User: The target is an excisionase family DNA binding domain-containing protein from Actinomycetes, possibly one domain of a longer protein. Its sequence is: METPSAWEDRLARWQNELQLFEQLEGTPWVTLAKAEAETGVSRSALRSWYRNGEIQSRLVDGPNGPQRLVRLDAVIERAAASPRIQRRAEREVSLEAQVTLLRHRVDQLELRLAALERK
The binder is a 67-residue miniprotein, and this starting design is the first parent sequence: SMSPADFKFVAKVAPRLLFYRMKASPKGFDPKEFNRRLAAMRRAHRHALRTGDTELFLNRLQATLDQ

Computed backbone of the complex, before any changes:
Amino acid sequence: METPSAWEDRLARWQNELQLFEQLEGTPWVTLAKAEAETGVSRSALRSWYRNGEIQSRLVDGPNGPQRLVRLDAVIERAAASPRIQRRAEREVSLEAQVTLLRHRVDQLELRLAALERK
Amino acid sequence: SMSPADFKFVAKVAPRLLFYRMKASPKGFDPKEFNRRLAAMRRAHRHALRTGDTELFLNRLQATLDQ
């Protein structure tokens, strides 16, 4: 019998703490400038995300006309879910390097196959 | 033990909690350090999906949150 409450209890404590933070600060709708300042995600990425529907946004009246706001929690979740682009530069071989490695393996397998198929 | 859906759900909760904890820190919020810790959480998540090791996953997340 596993103890599912052990990890579920830890998760519940994390969720309760998170809910407290969100209640105290609110679930803010922020400008792209503020989202960038708070999270480090570029405005270019933020624009792509709201245009593609990957984060919630809304248009509100601002001092210089309509202004785009985004949900800060959606930005944080999106950054956490798909920061693979930044991490791949650090840790994983690039696609070109992967293609080169796979080509090498194909070449080696072709040589082995030719040796087996000798006629 | 945790299902792949459970791992995915926890992987969404931890980054939001990290953000608020770092924002509340007396040292102030540093986006480069936040992204570095997000990277550690992503590594823990990938490892957990490969191994199914629930306790190691949660311990790595807790350690990252507690830094």
What does the site look like?

Expert: It is mostly helical, with greasy and acidic patches side by side. The target's Trp7, Leu11, Trp14, Leu18 and Phe21 offer nonpolar surface, as do Leu72, Ile76 and the alanines around Ala80. Around them sit acids, including Glu17, Glu22, Glu25, Glu38 and Glu77. In the starting model, the binder's helix 1 lies across much of this, helix 3 covers Trp14, and helix 2 reaches towards Ala80. Structures and outcomes here are all computed, not measured, so experiments could tell a different story.

User: The first round puts an acid in helix 2: P31D. What happens?

Expert: Predicted binding is weaker, so the parent sequence stays. Pro31 only grazes the target's Thr39 and Gly40, and with Asp31 the model finds no placement it can trust. Perhaps a charge is a poor replacement for a nonpolar residue here, since it gains no visible partner.

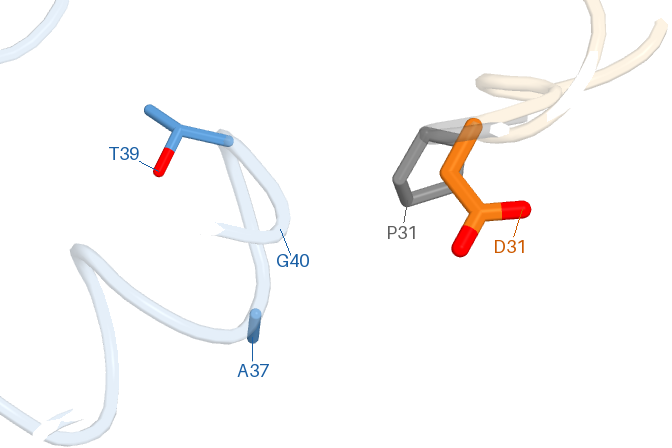
P31D near the target's Ala37, Thr39 and Gly40, with the old side chain gray, the new one orange and the target blue. Each close-up shows one of several predicted models, with close polar atoms joined by dashes; the text counts only contacts that most of the models share.

User: Next, still in helix 2, F34A. How does that compare with the parent?

Expert: It comes out far behind in the prediction and is not carried forward. Phe34 touches the target's Thr39 and Ile76 only lightly, yet with Ala34 the modelled complex loses its reliable pose. Alanine removes the whole aromatic ring, so lost bulk is a likely factor, though such light contacts don't account for so large a drop.

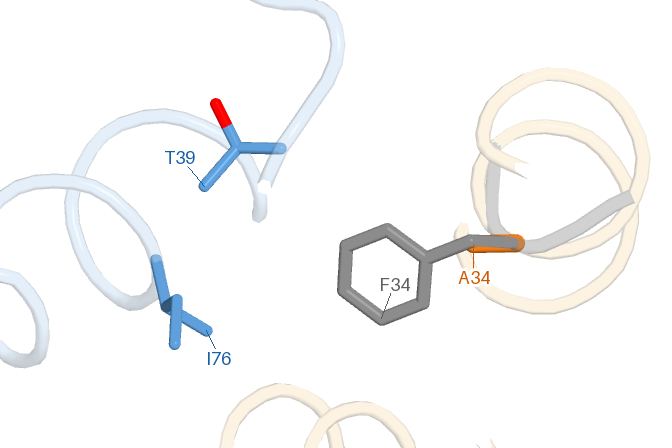
F34A beside the target's Thr39 and Ile76.

User: This round makes two substitutions together, L17E in helix 1 and R42Q in helix 2. What is the result?

Expert: Predicted affinity is much lower, and the parent is unchanged. Leu17 sits against the target's Trp14, Glu17 and Phe21, while Arg42 rests on Pro83; the double variant has no dependable pose. An acid at binder position 17 would probably be unwelcome so near the target's own Glu17, but the round can't divide the loss between the two changes.

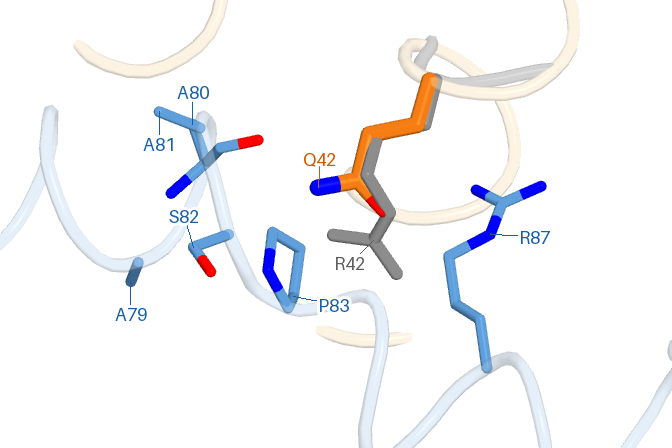
R42Q near the target's Ala79, Ala80, Ala81, Ser82, Pro83 and Arg87.

User: Another pair, both in helix 1: F9H and R16K?

Expert: The modelled interface improves, and this double variant becomes the parent sequence. His9 keeps Phe9's contacts with the target's Leu11 and Gln15 and adds a hydrogen bond to Gln15. Lys16 keeps the salt bridge to Glu77, gives up the one to Glu22, and newly reaches Asp73. Elsewhere, the binder's Val13 now meets Trp14, and the Asn35 side chain hydrogen-bonds to the backbone of Thr39. The added polar contact at position 9 may help, but the two substitutions are not separated.

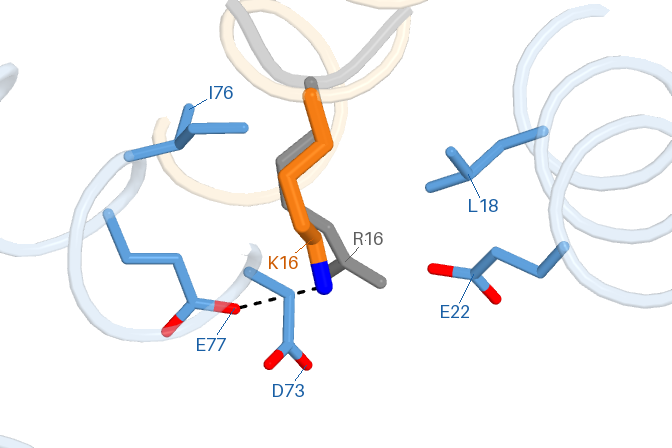
R16K among the target's Leu18, Glu22, Asp73, Ile76 and Glu77.

User: What about trimming a leucine in helix 3, L61V?

Expert: Nothing much changes: predicted binding is about level, and the parent stays. Both Leu61 and Val61 lie against the target's Trp14, so a slightly smaller nonpolar side chain seems to suffice. Around it, Lys16 gains a salt bridge to Glu22 but loses Ile76, while Leu38 loses Ala79 and Arg42 its hydrogen bond to Gln86.

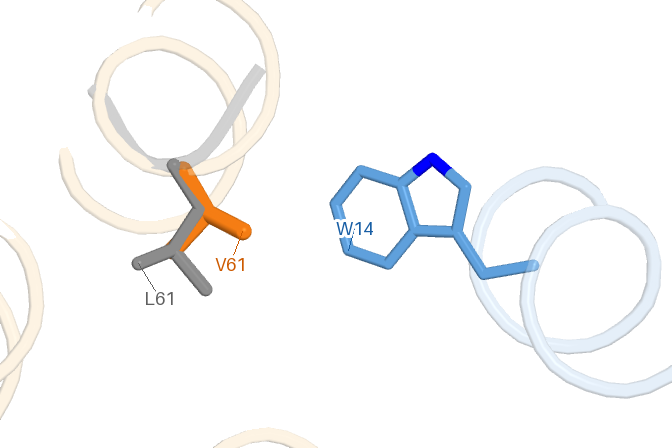
L61V against the target's Trp14.

User: Now position 16 again, this time alone: K16I.

Expert: This one falls behind in the prediction, so Lys16 remains. Ile16 still covers the target's Leu18 and Ile76, but contact with Asp73 and the salt bridge to Glu77 are gone. Losing a positive charge beside acids is the likely cost. The binder's Val13 and Leu38 also lose contacts, with Trp14 and Ala79.

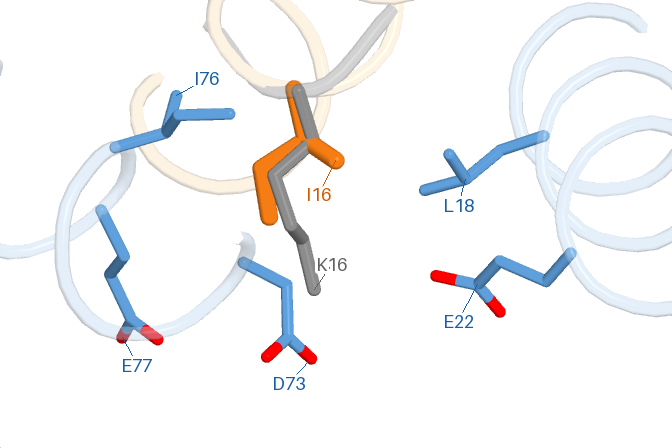
K16I among the target's Leu18, Glu22, Asp73, Ile76 and Glu77.

User: And A5Y, near the start of helix 1?

Expert: Predicted affinity is higher, and A5Y joins the parent sequence. Neither Ala5 nor Tyr5 makes a lasting contact with the target, so the gain has no direct explanation at the interface. Changes appear further off: the binder's Lys32 forms a salt bridge with Glu96, Asn35 meets Ile85 and Arg36 meets Glu90, while Arg42 loses its hydrogen bond to Gln86.

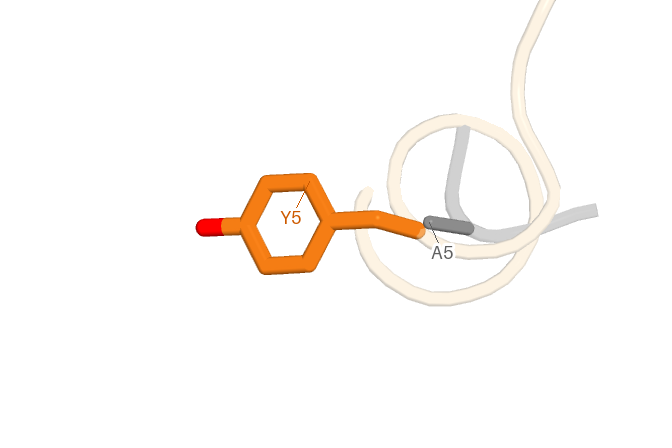
A5Y, with no target residue close enough to be drawn.

User: K23M swaps a charged side chain for a nonpolar one of similar length. Does it matter?

Expert: Yes, the modelled interface deteriorates badly, and the substitution is dropped. Lys23 lies along the target's Glu38 and forms a salt bridge with it. Met23 cannot, and the model no longer settles on a convincing pose. The missing positive charge is the probable reason.

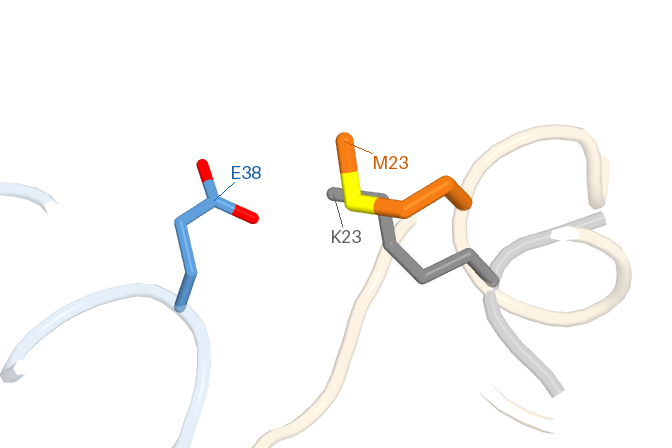
K23M beside the target's Glu38.

User: In helix 3, how does L65F fare?

Expert: Predicted binding is weaker, and Leu65 stays. Both side chains sit against the target's Trp14, and the binder's Tyr20 even gains a side-chain hydrogen bond to the backbone of Gly26. The contacts therefore don't explain the decline; the larger ring may simply fit less well.

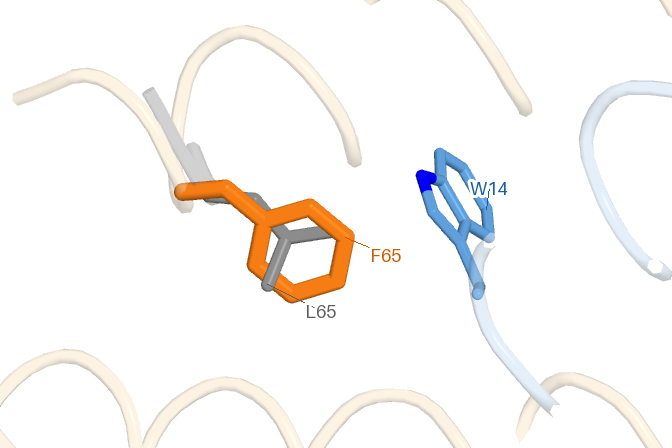
L65F against the target's Trp14.

User: R46K in helix 2 keeps the positive charge. Is it equivalent?

Expert: Not in the prediction, where it comes out behind; the parent is kept. Arg46 has no lasting contact in this parent, and Lys46 just brushes the target's Gln86. The binder's Arg42 gains Ala81, but Lys32 loses its packing on Glu92, Arg36 loses Glu90 and Leu38 loses Gln86. Those losses may contribute, though nothing at position 46 itself explains the result.

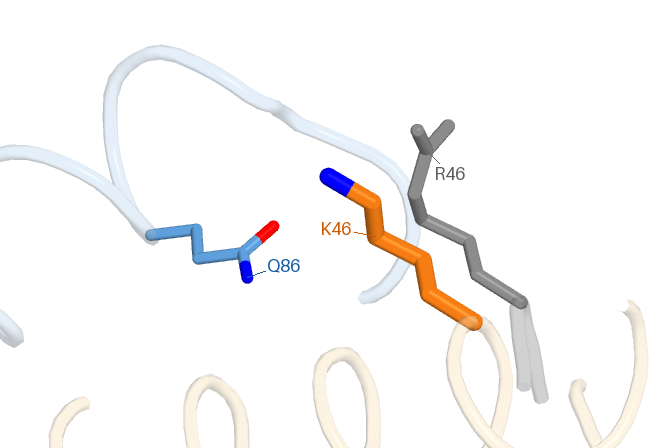
R46K near the target's Gln86.

User: Then P15A, within helix 1?

Expert: It comes out ahead in the prediction and becomes the new parent sequence. Pro15 packs against the target's Ala80, whereas Ala15 makes only slight contact with Ile76 and Ala80. Since proline suits the inside of a helix poorly and alanine suits it well, an easier helix is a plausible cause. Nearby, the binder's Val10 and Ala14 now meet Trp14, and Lys12 meets Ala81. In exchange, Lys32 loses its contacts with Glu92 and Glu96, and Asn35 its hydrogen bond to the Thr39 backbone.

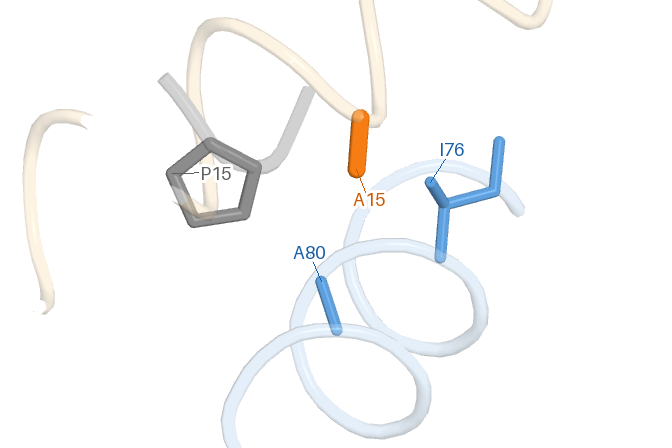
P15A near the target's Ile76 and Ala80.

User: The next round combines R21G in helix 1 with L49F in helix 2. What comes of it?

Expert: Predicted binding is far weaker, and neither substitution is kept. Arg21 has a salt bridge to the target's Glu17 and packs on Phe21; Gly21 only skims Phe21. Phe49 keeps Ile85 and Ala89, trading Gln86 for Arg88 and Glu92. The lost charge at position 21 is the clearer deficit, but the pair leaves the blame unassigned.

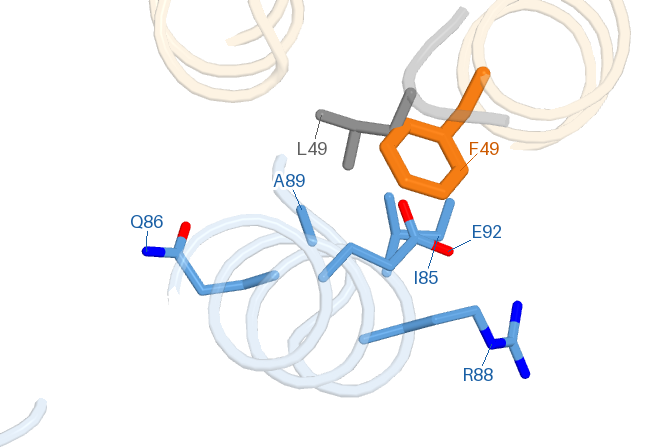
L49F among the target's Ile85, Gln86, Arg88, Ala89 and Glu92.

User: H9M and L38G go in together next. Better, worse or neither?

Expert: Neither: predicted affinity is essentially unchanged, and the parent stands. Met9 keeps the contact with the target's Leu11, while Gly38 gives up Leu38's packing on Ala79 and Ala80. The binder's Ala14, His45 and Arg46 also lose contacts, with Trp14, Ala81 and Ile85. One change could be offsetting the other, which this round cannot show.

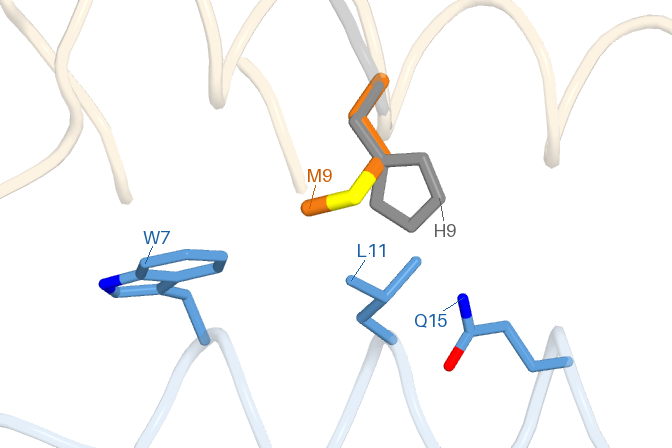
H9M near the target's Trp7, Leu11 and Gln15.

User: Back to position 23, with K23R?

Expert: The prediction puts it level with the parent, which is retained. Arg23 keeps the salt bridge to the target's Glu38 and adds one to Glu25, while the binder's Asn35 side chain regains its hydrogen bond to the Thr39 backbone. Either positive side chain appears to satisfy this acidic spot.

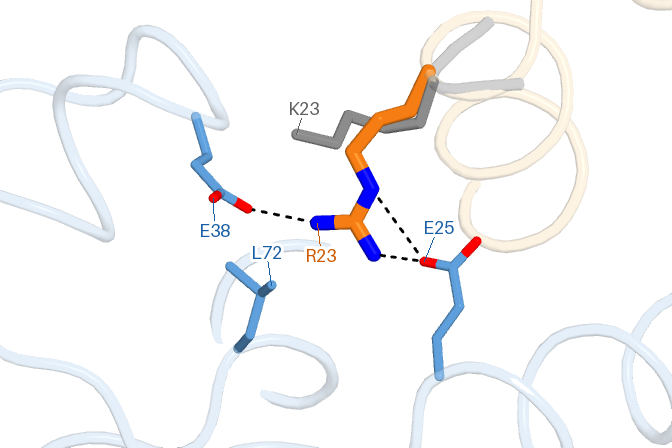
K23R near the target's Glu25, Glu38 and Leu72.

User: And L58M in helix 3?

Expert: Another near tie in predicted binding, so Leu58 remains. Met58 holds on to the target's Trp7 and Trp14, adds contact with Arg10, and hydrogen-bonds to it through the binder's backbone. Meanwhile, His9 loses Leu11. The two side chains are both nonpolar and similar in size, which probably makes them interchangeable here.

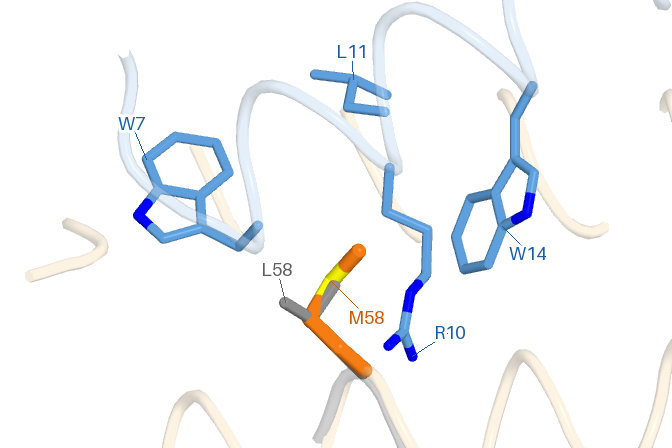
L58M near the target's Trp7, Arg10, Leu11 and Trp14.

User: What does F19L do in helix 1?

Expert: The modelled interface deteriorates sharply, and Phe19 is kept. Phe19 spans the target's Glu38, Leu72 and Ile76; Leu19 holds only Leu72. The binder's Lys16 also loses Asp73 and Ile76, and Leu38 loses Ala80. Leucine is nonpolar too, so the smaller reach is the likely problem.

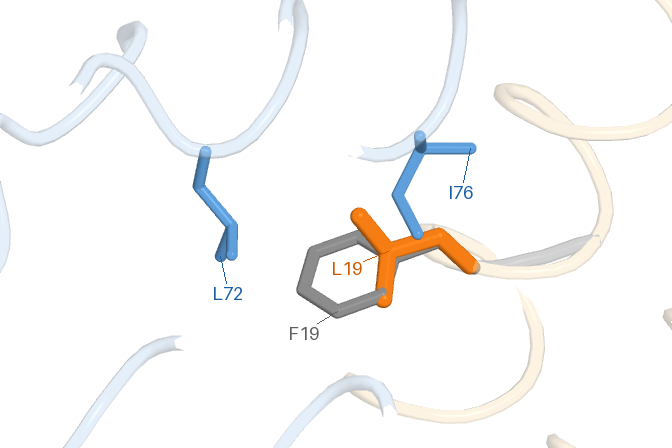
F19L near the target's Leu72 and Ile76.

User: Position 38 returns, now as L38Y.

Expert: It lands far behind in the prediction, leaving the parent as it was. The whole binder shifts on the target, and Tyr38 has no lasting contact where Leu38 had Ala79 and Ala80. Lys12 loses Ala81, and Lys16 loses its packing on Ile76 and Glu77. A bulkier, more polar side chain may not fit against those small alanines.

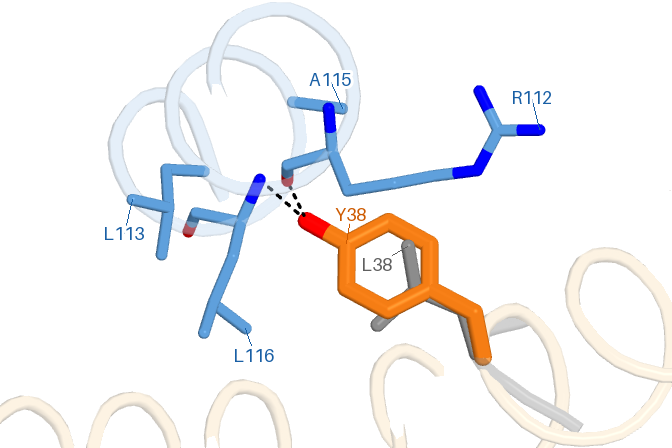
L38Y in its shifted pose, near the target's Arg112, Leu113, Ala115 and Leu116.

User: Then K12Y with R21Q, both in helix 1?

Expert: Predicted affinity is far lower, and the parent is again unchanged. Lys12 packs on the target's Glu77 and Ala81, and Arg21 pairs with Glu17 and covers Phe21. With both replaced, no trustworthy pose emerges. Each substitution removes a positive charge near an acid, a plausible shared reason, though their shares are unknown.

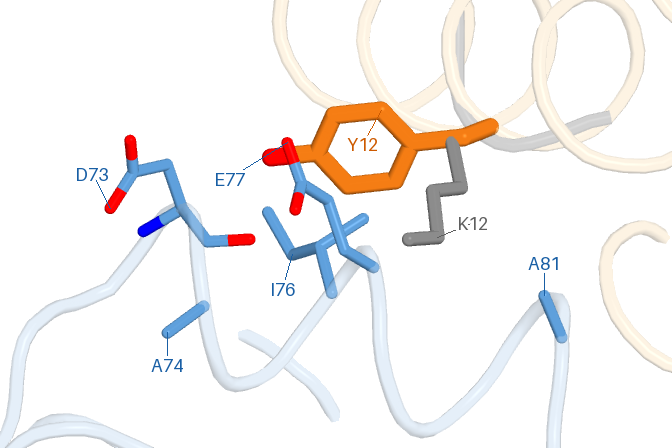
K12Y near the target's Asp73, Ala74, Ile76, Glu77 and Ala81.

User: So which design stands as the overall best?

Expert: The one carrying F9H, R16K, A5Y and P15A, whose predicted binding is far stronger than the starting design's. Its sequence is: SMSPYDFKHVAKVAAKLLFYRMKASPKGFDPKEFNRRLAAMRRAHRHALRTGDTELFLNRLQATLDQ

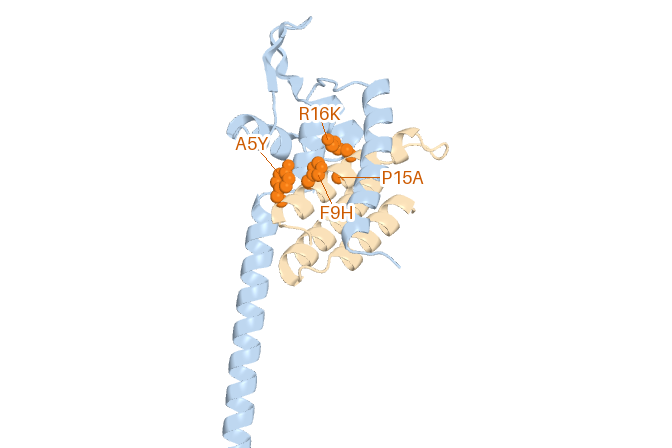
The whole final complex, target pale blue and binder pale orange, with the side chains changed from the start as orange spheres.

User: What does this target want from a binder?

Expert: The predictions favor a binder that matches both the greasy and the acidic surface. In helix 1, Phe19 needs its full aromatic size against the target's Leu72 and Ile76. Positions 16 and 23 want a positive charge facing Glu77 and Glu38: Lys or Arg does equally well at 23, while a nonpolar residue costs at either. Arg21, facing Glu17, looks worth keeping, but both of its replacements came with another change.

In helix 3, Leu58 and Leu61 call for nonpolar side chains against Trp14, with Met and Val tolerated respectively; Leu65 is better not enlarged to Phe. In helix 2, keep Phe34, prefer Arg to Lys at 46, and avoid Asp at 31 and Tyr at 38. Gly at 38 held level only alongside H9M, so its own effect is open.

Not every gain needs a new contact. Ala15 is favored over proline despite touching the target less, and Tyr5 helps in the prediction without touching it at all.